The target was the twin-arginine translocation pathway signal protein from Rhodobacterales, possibly a single domain of it.

Target sequence: MGGAALMTPAQAAGIAPTPTMRGGANNYRPDAPIVDRIGGGGFWMTGTVRRAGDGAPLPGQRIQMWAHTTEGHERDPHSHGATLTDTNGVFRLEMPQIVPAFGQAHGHLAYDSGAFKTVFLRPLLASPNDTTLDVEFVLEPA

Starting minibinder: QEIDESEDDDMEEFTVIDLDGKEHTLILYENGTALLDGEKYEIVYIEKVPGSNKIRYTLSNDSDYYEVELDGRHNTLIK

Folding the sequences together gives this model.
């Protein structure tokens, strides 16, 4: 007999949920539209969404993103958009080049659809010339 | 009187935790000023901490100065 069931409780607890960023999200727009691209593009926001515990990829998850870019401020509704994760829990959405605000170039991303606990992320660009950010959501059930 | 209208529109608000575990409200403005618990400070230094997703702000006024670190897990008021 195979020694293990699907996953032991210890294995399920092994992948910890992503902590939410505490602040910086005051320009968040819960109604951001699902779009193929924000503005003229040129920068790629990419990442993964997985379930806490077993790390299973989560398809169909709505991820919102916004930033201060060459085409607008992060408060501007046109700087906001959303996309869905694919069957591998992967998302990508193009936006205009992110530029510095508040001392460093950064993006904003959010999961806020209710089935899992809300997570806000504020990743920094390592270099102002970076044309992509890659982030990870590990979500805990609400 | 001269009014800097961009100051009111370009801000981010954070919760920061001091060494005693107490929460404080930090507002950063793009014009180089900040409010810490409603009291105004100048942002006199900004540093990205190498090898991390952490940025440190030094805030100063006539009486006090503080350091605040922001990252994805903890926002900390150090002094």
């Amino acid at each position: 007999m195979g020694g293990a069931a699907l996953m032991t409780p210890a294995q399920a607890a092994g992948i910890a949920p992503t902590p939410t960023m505490r602040g910086g999200a005051n320009n968040y727009r819960p109604d951001a539209p699902i779009v193929d691209r924000i503005g003229g593009g040129g920068f790629w926001m990419t990442g993964t969404v997985r379930r806490a515990g077993d790390g299973a990829p989560l398809p169909g998850q709505r991820i919102q993103m916004w930033a201060h870019t060459t085409e607008g401020h992060e408060r501007d509704p046109h700087s906001h958009g959303a996309t869905l994760t694919d069957t591998n829990g992967v998302f990508r959405l193009e936006m205009p080049q992110i530029v510095p605000a508040f001392g460093q170039a950064h993006g904003h991303l959010a999961y806020d659809s209710g089935a899992f606990k809300t997570v806000f992320l504020r990743p920094l660009l390592a270099s102002p010339n970076d044309t992509t950010l890659d982030v990870e959501f590990v979500l805990e059930p609400a | 009187q001269e009014i800097d209208e961009s100051e009111d529109d370009d801000m981010e608000e954070f919760t920061v935790i001091d060494l005693d575990g107490k929460e404080h409200t930090l507002i950063l403005y793009e014009n180089g000023t900040a409010l810490l618990d409603g009291e105004k400070y100048e942002i006199v230094y900004i540093e990205k901490v190498p090898g991390s997703n952490k940025i440190r702000y030094t805030l100063s006024n006539d009486s006090d100065y503080y350091e605040v670190e922001l990252d994805g897990r903890h926002n900390t008021l150090i002094k």

All structures and outcomes below are computed predictions, and none was measured in an experiment.

## Round 1

Changing binder Asp9 to Tyr and Asn75 to Thr produced a variant that underperformed the starting design by a wide margin in silico. Asp9 had only grazed target Arg75, while Asn75 had hydrogen-bonded to the backbone of target Arg22. The variant could not be placed reliably, and either change could have been responsible.

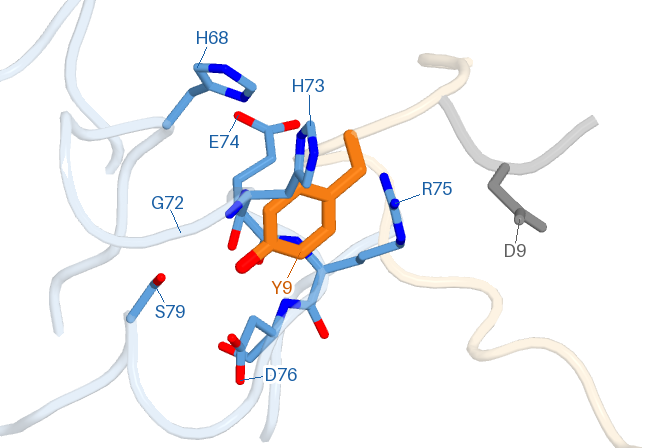
Asp9 to Tyr, overlaid on the earlier pose near target Glu74 and Arg75, with the old side chain gray, the new one orange and target residues blue. Each close-up shows one of several predicted models, with close polar atoms joined by dashes; the description keeps to bonds found in a majority of the models.

## Round 2

With binder Asn53 changed to Ile, the design underperformed in silico. Asn53 had rested against target Leu124 and hydrogen-bonded to its backbone. An Ile side chain cannot make that bond, but no dependable pose emerged to show whether this was the cause.

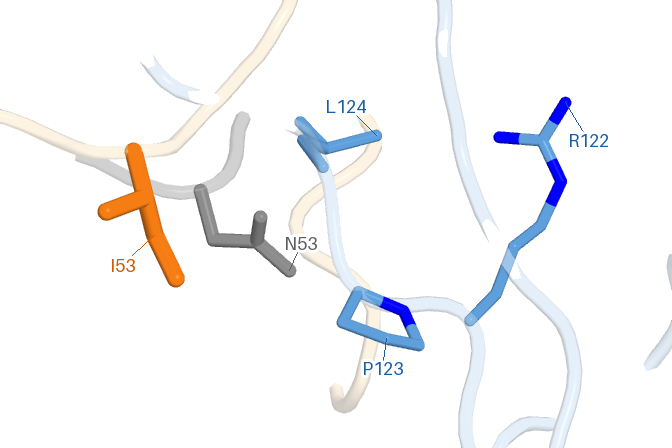
Asn53 to Ile beside target Arg122, Pro123 and Leu124.

## Round 3

Binder Asp10 to Ser and Tyr29 to Asp together underperformed in silico. Asp10 had formed a salt bridge with target Arg75, and Tyr29 had brushed target Phe102. Losing the charge pair was a plausible cost, although the variant's placement was uncertain and neither change was isolated.

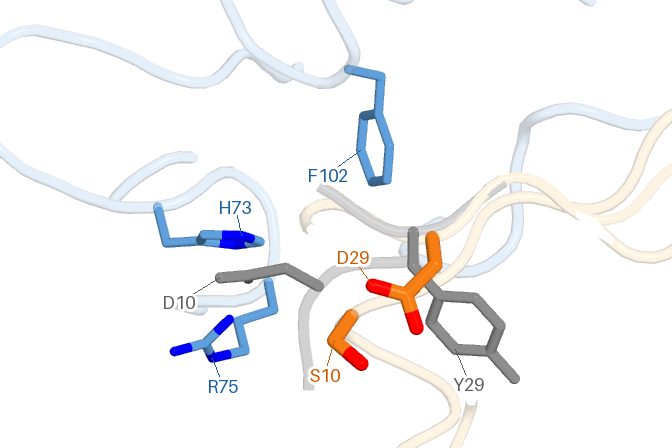
Asp10 to Ser and Tyr29 to Asp near target His73, Arg75 and Phe102.

## Round 4

Changing binder Asn53 to Tyr and Tyr57 to Asp gave a design that far outperformed the start in silico, and it became the best design so far. Tyr53 gave up the hydrogen bond to target Leu124 and only skimmed Leu124, Leu125 and Ala126. Asp57 made no lasting contact, whereas Tyr57 had bonded to the backbone of target Phe102. Binder Asn75 gained packing on target Met21, and binder Ile46 left target Gly103. These contacts did not explain so large a gain.

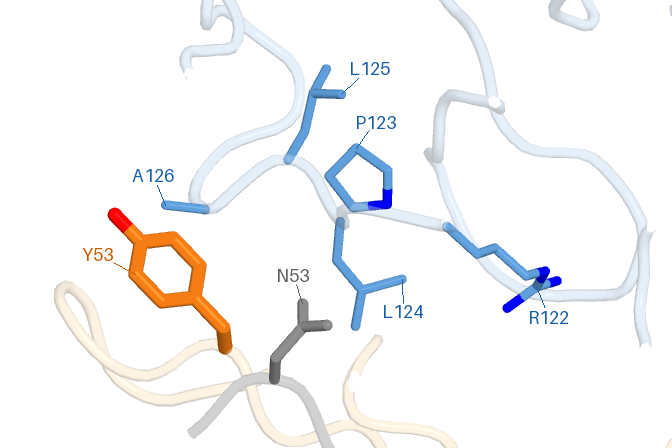
Asn53 to Tyr alongside target Leu124, Leu125 and Ala126.

## Round 5

Binder Glu13 to Ile, with Tyr53 to Trp, underperformed the best design so far in silico. Ile13 kept the main-chain hydrogen bonds to target Gly24 and Asn26 and added packing on Asn26, but Trp53 found no stable contact. The binder shifted, losing its Asp10 salt bridge to target Arg75 and its Phe14 packing on target Met21, which may have outweighed the additions.

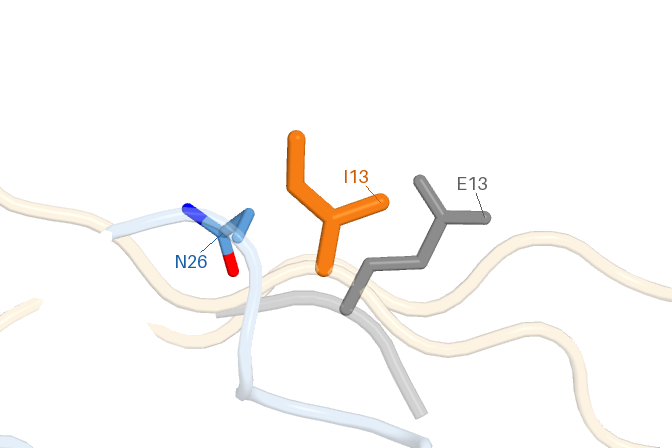
Glu13 to Ile next to target Asn26.

## Round 6

A large underperformance in silico followed the changes of binder Leu28 to Ile and Glu30 to Arg. Ile28 sat more fully against target Phe102 than Leu had. Arg30 kept the Phe102 contact and added a hydrogen bond and packing with target His73, yet the pose moved. A positive charge near target Arg75 may have been unfavorable, though the two changes could not be separated.

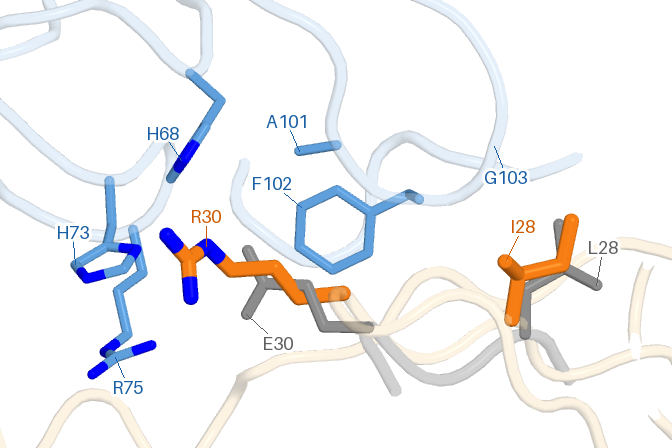
Glu30 to Arg and Leu28 to Ile near target His73, Arg75 and Phe102.

## Round 7

On its own, binder Ile55 to Glu underperformed heavily in silico. Ile55 had packed against target Gln104, and the variant had no credible pose. Putting a carboxylate in this nonpolar strand position probably disturbed the contact or the binder's own fold.

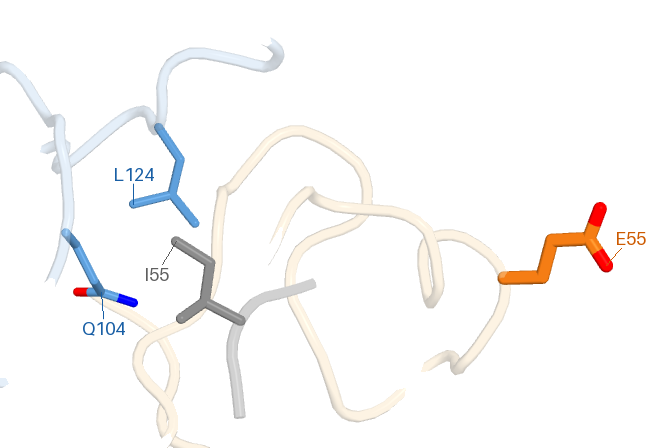
Ile55 to Glu, overlaid on the earlier pose near target Gln104 and Leu124.

## Round 8

Binder Gly72 to Gln outperformed the best design so far in silico and was carried forward. This loop glycine had scarcely reached target Met21 and Arg122. Gln72 hydrogen-bonded to the backbone of target Pro19, Phe120 and Arg122 and packed on Met21 and Leu121, while binder Asn75 lost its Met21 contact. The gain likely came from an amide, able both to donate and accept hydrogen bonds, reaching exposed target backbone.

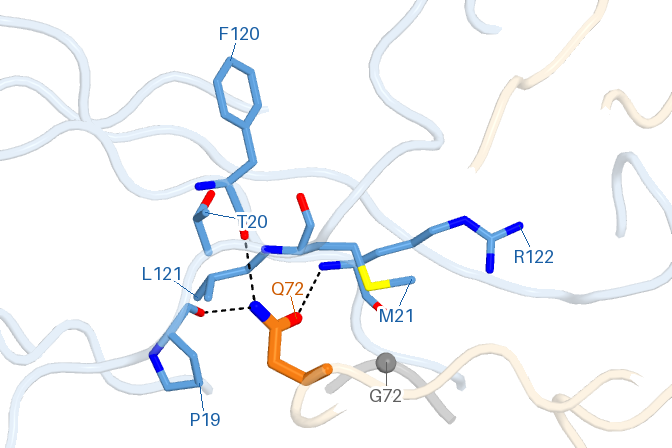
Gly72 to Gln among target Pro19, Met21, Phe120, Leu121 and Arg122.

## Round 9

The variant with binder Glu12 to Gly and Glu30 to Met badly underperformed in silico and could not be positioned with confidence. Glu12 had formed a salt bridge with target Arg122, hydrogen-bonded to His106 and His108, and packed on Gly24 and Phe102. Glu30 had bonded to target His73 and packed on Phe102. Removing the Glu12 network seemed the likelier cause, but both acids went at once.

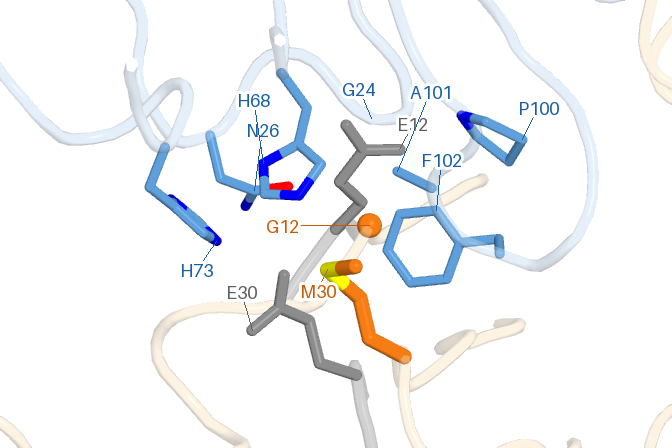
Glu12 to Gly and Glu30 to Met near target Gly24, His73 and Phe102.

## Round 10

Changing binder Glu23 to Arg led to underperformance in silico. The salt bridge with target Arg22 disappeared, Arg23 found no regular partner, and binder Thr15 stopped packing on Arg22. Repulsion between the two arginines was a reasonable explanation.

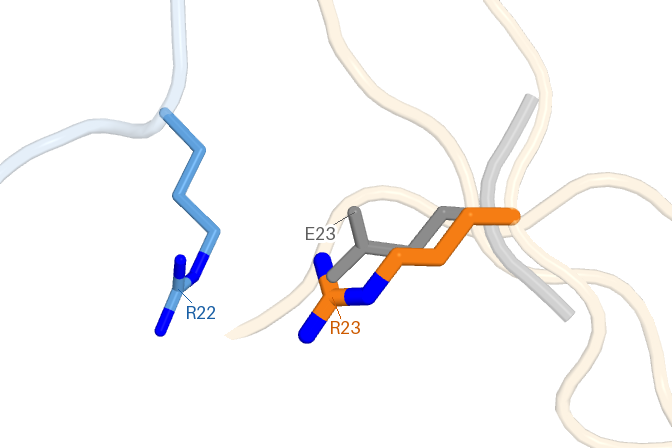
Glu23 to Arg near target Arg22.

## Round 11

Binder Tyr53 to Ile and Arg73 to Gln jointly outperformed the best design so far in silico, and both were kept. Ile53 packed on target Gln104, as Tyr53 by then did, while Gln73 lost the arginine's contact with target Pro19. Binder Asp10 and Glu30 gained hydrogen bonds to target Asn27 and His68, respectively, as binder Thr15 and Glu23 let go of target Arg22. Since Ile53 had underperformed in round 2, its effect probably depended on the surrounding sequence, or Gln73 supplied the gain.

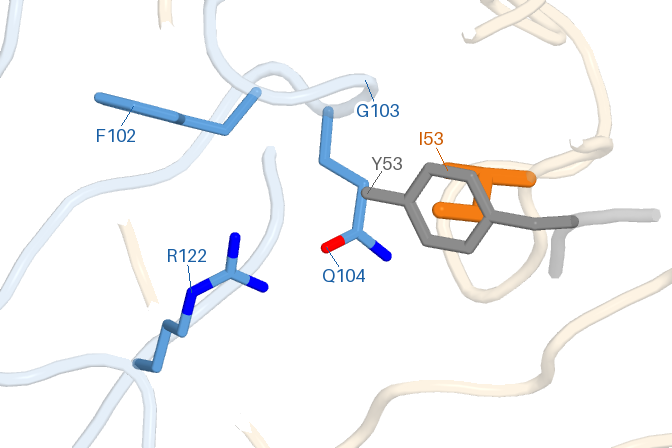
Tyr53 to Ile beside target Gly103 and Gln104.

## Round 12

With binder Pro50 changed to Trp and Asp71 to Glu, the design underperformed sharply in silico. Trp50 packed on target Ala105 and Pro128 but lacked the backbone hydrogen bond that Pro50 had made to Gln104. Position 71 stayed only marginally in touch with target Met21, and binder Tyr45 lost target Pro100. Replacing the rigid proline may have reshaped the loop, though it was not tested alone.

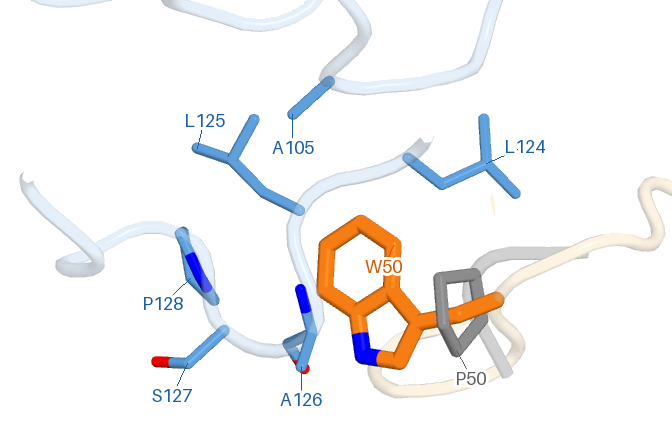
Pro50 to Trp near target Ala105 and Pro128.

## Round 13

Binder Leu28 to Trp substantially underperformed in silico. Both side chains packed on target Phe102, but binder Asp10 lost its hydrogen bond to target Asn27 and its packing on Arg75, while binder Thr15 and Glu23 returned to target Arg22. The bulky indole may have pushed the binder out of its preferred fit.

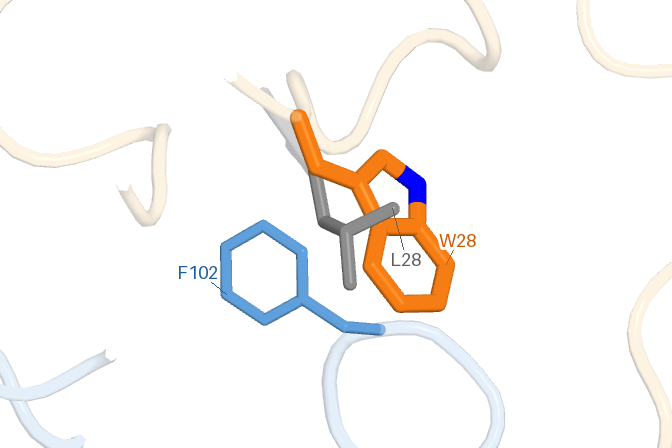
Leu28 to Trp against target Phe102.

## Round 14

Changing binder Ile53 to Phe and Gln72 to Asn gave a variant that underperformed in silico. Phe53 preserved the packing on target Gln104. Asn72 kept the bond to the backbone of target Arg122, but lost those to Pro19 and Phe120 and the packing on Met21 and Leu121. Being one methylene shorter, Asn probably could not span the site, although Phe53 may also have contributed.

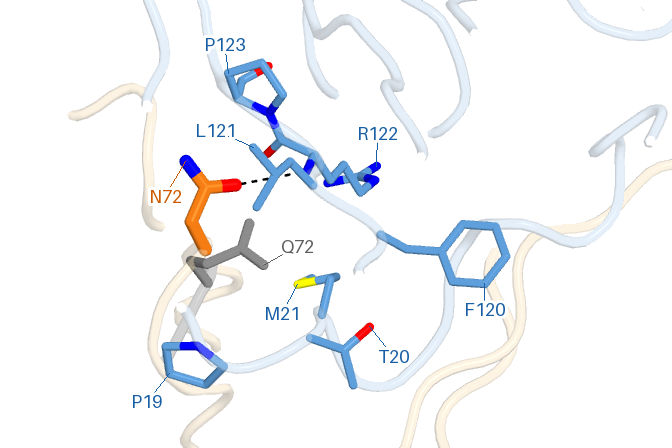
Gln72 to Asn among target Pro19, Met21, Phe120 and Arg122.

## Round 15

The pair of binder Glu30 to Phe and Gly51 to Ala underperformed in silico. Phe30 still packed on target His68, His73 and Phe102 and added Ala101, but could not hydrogen-bond to the histidines. Ala51 gained a backbone bond to target Gln104, which Gly51 had only grazed, while binder Leu70 lost its own. Extra nonpolar contact apparently did not make up for the missing polar bonds.

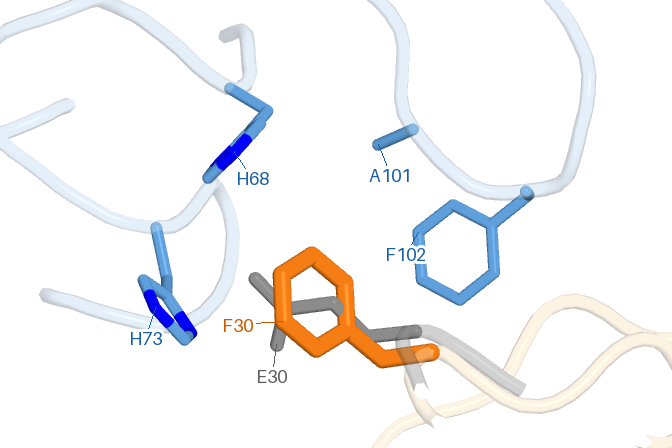
Glu30 to Phe near target His68, His73, Ala101 and Phe102.

## Round 16

Binder Glu12 to Arg, combined with Tyr29 to Asp, underperformed severely in silico and left no trustworthy pose. The first change put a positive charge where the acid had paired with target Arg122, His106 and His108, a likely mismatch. Tyr29 had only lightly met target Phe102, but Asp29 also appeared in round 3 and may have shared the blame.

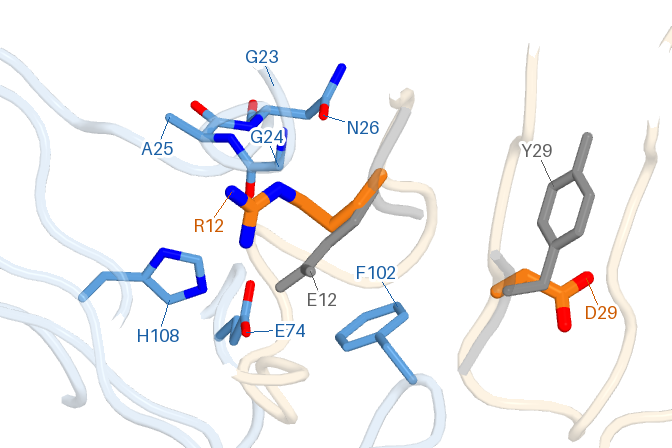
Glu12 to Arg and Tyr29 to Asp, overlaid on the earlier pose near target Gly24, Phe102 and His108.

## Round 17

Changing binder Asp4 to Glu and Asn75 to Gln outperformed the best design so far in silico, and both changes were kept. Neither acid at position 4 contacted the target consistently. Gln75 traded a hydrogen bond to the backbone of target Arg22 for packing on Met21. That packing may have helped, though an indirect effect of Glu4 could not be excluded.

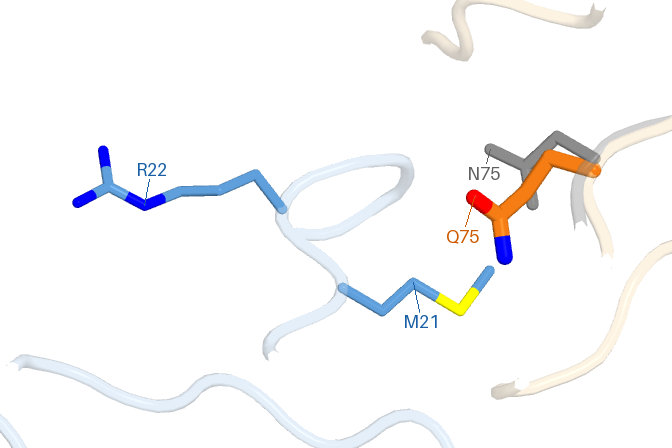
Asn75 to Gln beside target Met21 and Arg22.

## The best design and what the target wants

The round 17 design was the best overall and far outperformed the start in silico, with a confidently predicted interface. It carried Asp4 to Glu, Asn53 to Ile, Tyr57 to Asp, Gly72 to Gln, Arg73 to Gln and Asn75 to Gln.

Final sequence: QEIEESEDDDMEEFTVIDLDGKEHTLILYENGTALLDGEKYEIVYIEKVPGSIKIRDTLSNDSDYYEVELDQQHQTLIK

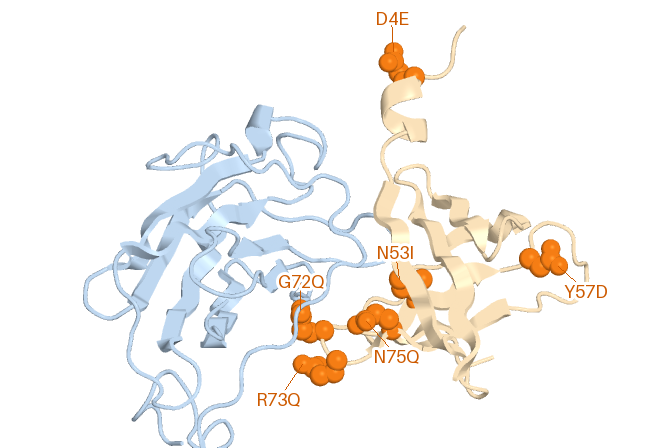
The final complex, with the target pale blue, the binder pale orange and the side chains that differ from the start as orange spheres.

The predictions favored a binder strand lying along target Gly24 and Asn26, held by the main chain of Glu13, with binder Phe14 covering target Met21 and Arg122. They favored acids at binder position 12, facing target His106, His108 and Arg122, and at positions 10 and 30, facing target Arg75 and, for Glu30, His68 and His73. The clearest single gain came from a long amide, binder Gln72, reaching the backbone of target Pro19, Phe120 and Arg122.

Around these polar anchors, the models preferred moderately sized nonpolar side chains: binder Leu28 on target Phe102, Pro50 on Leu124 and Ala126, and Ile53 near Gln104, although the choice at 53 appeared to depend on context. Binder Leu70 and Gln75 added packing on target Met21.

Single changes argued against Trp at binder position 28, Glu at 55 and Arg at 23. Paired changes suggested, less firmly, avoiding the loss of Pro50, a shorter amide at 72, and removal or reversal of the charges at 10, 12 and 30.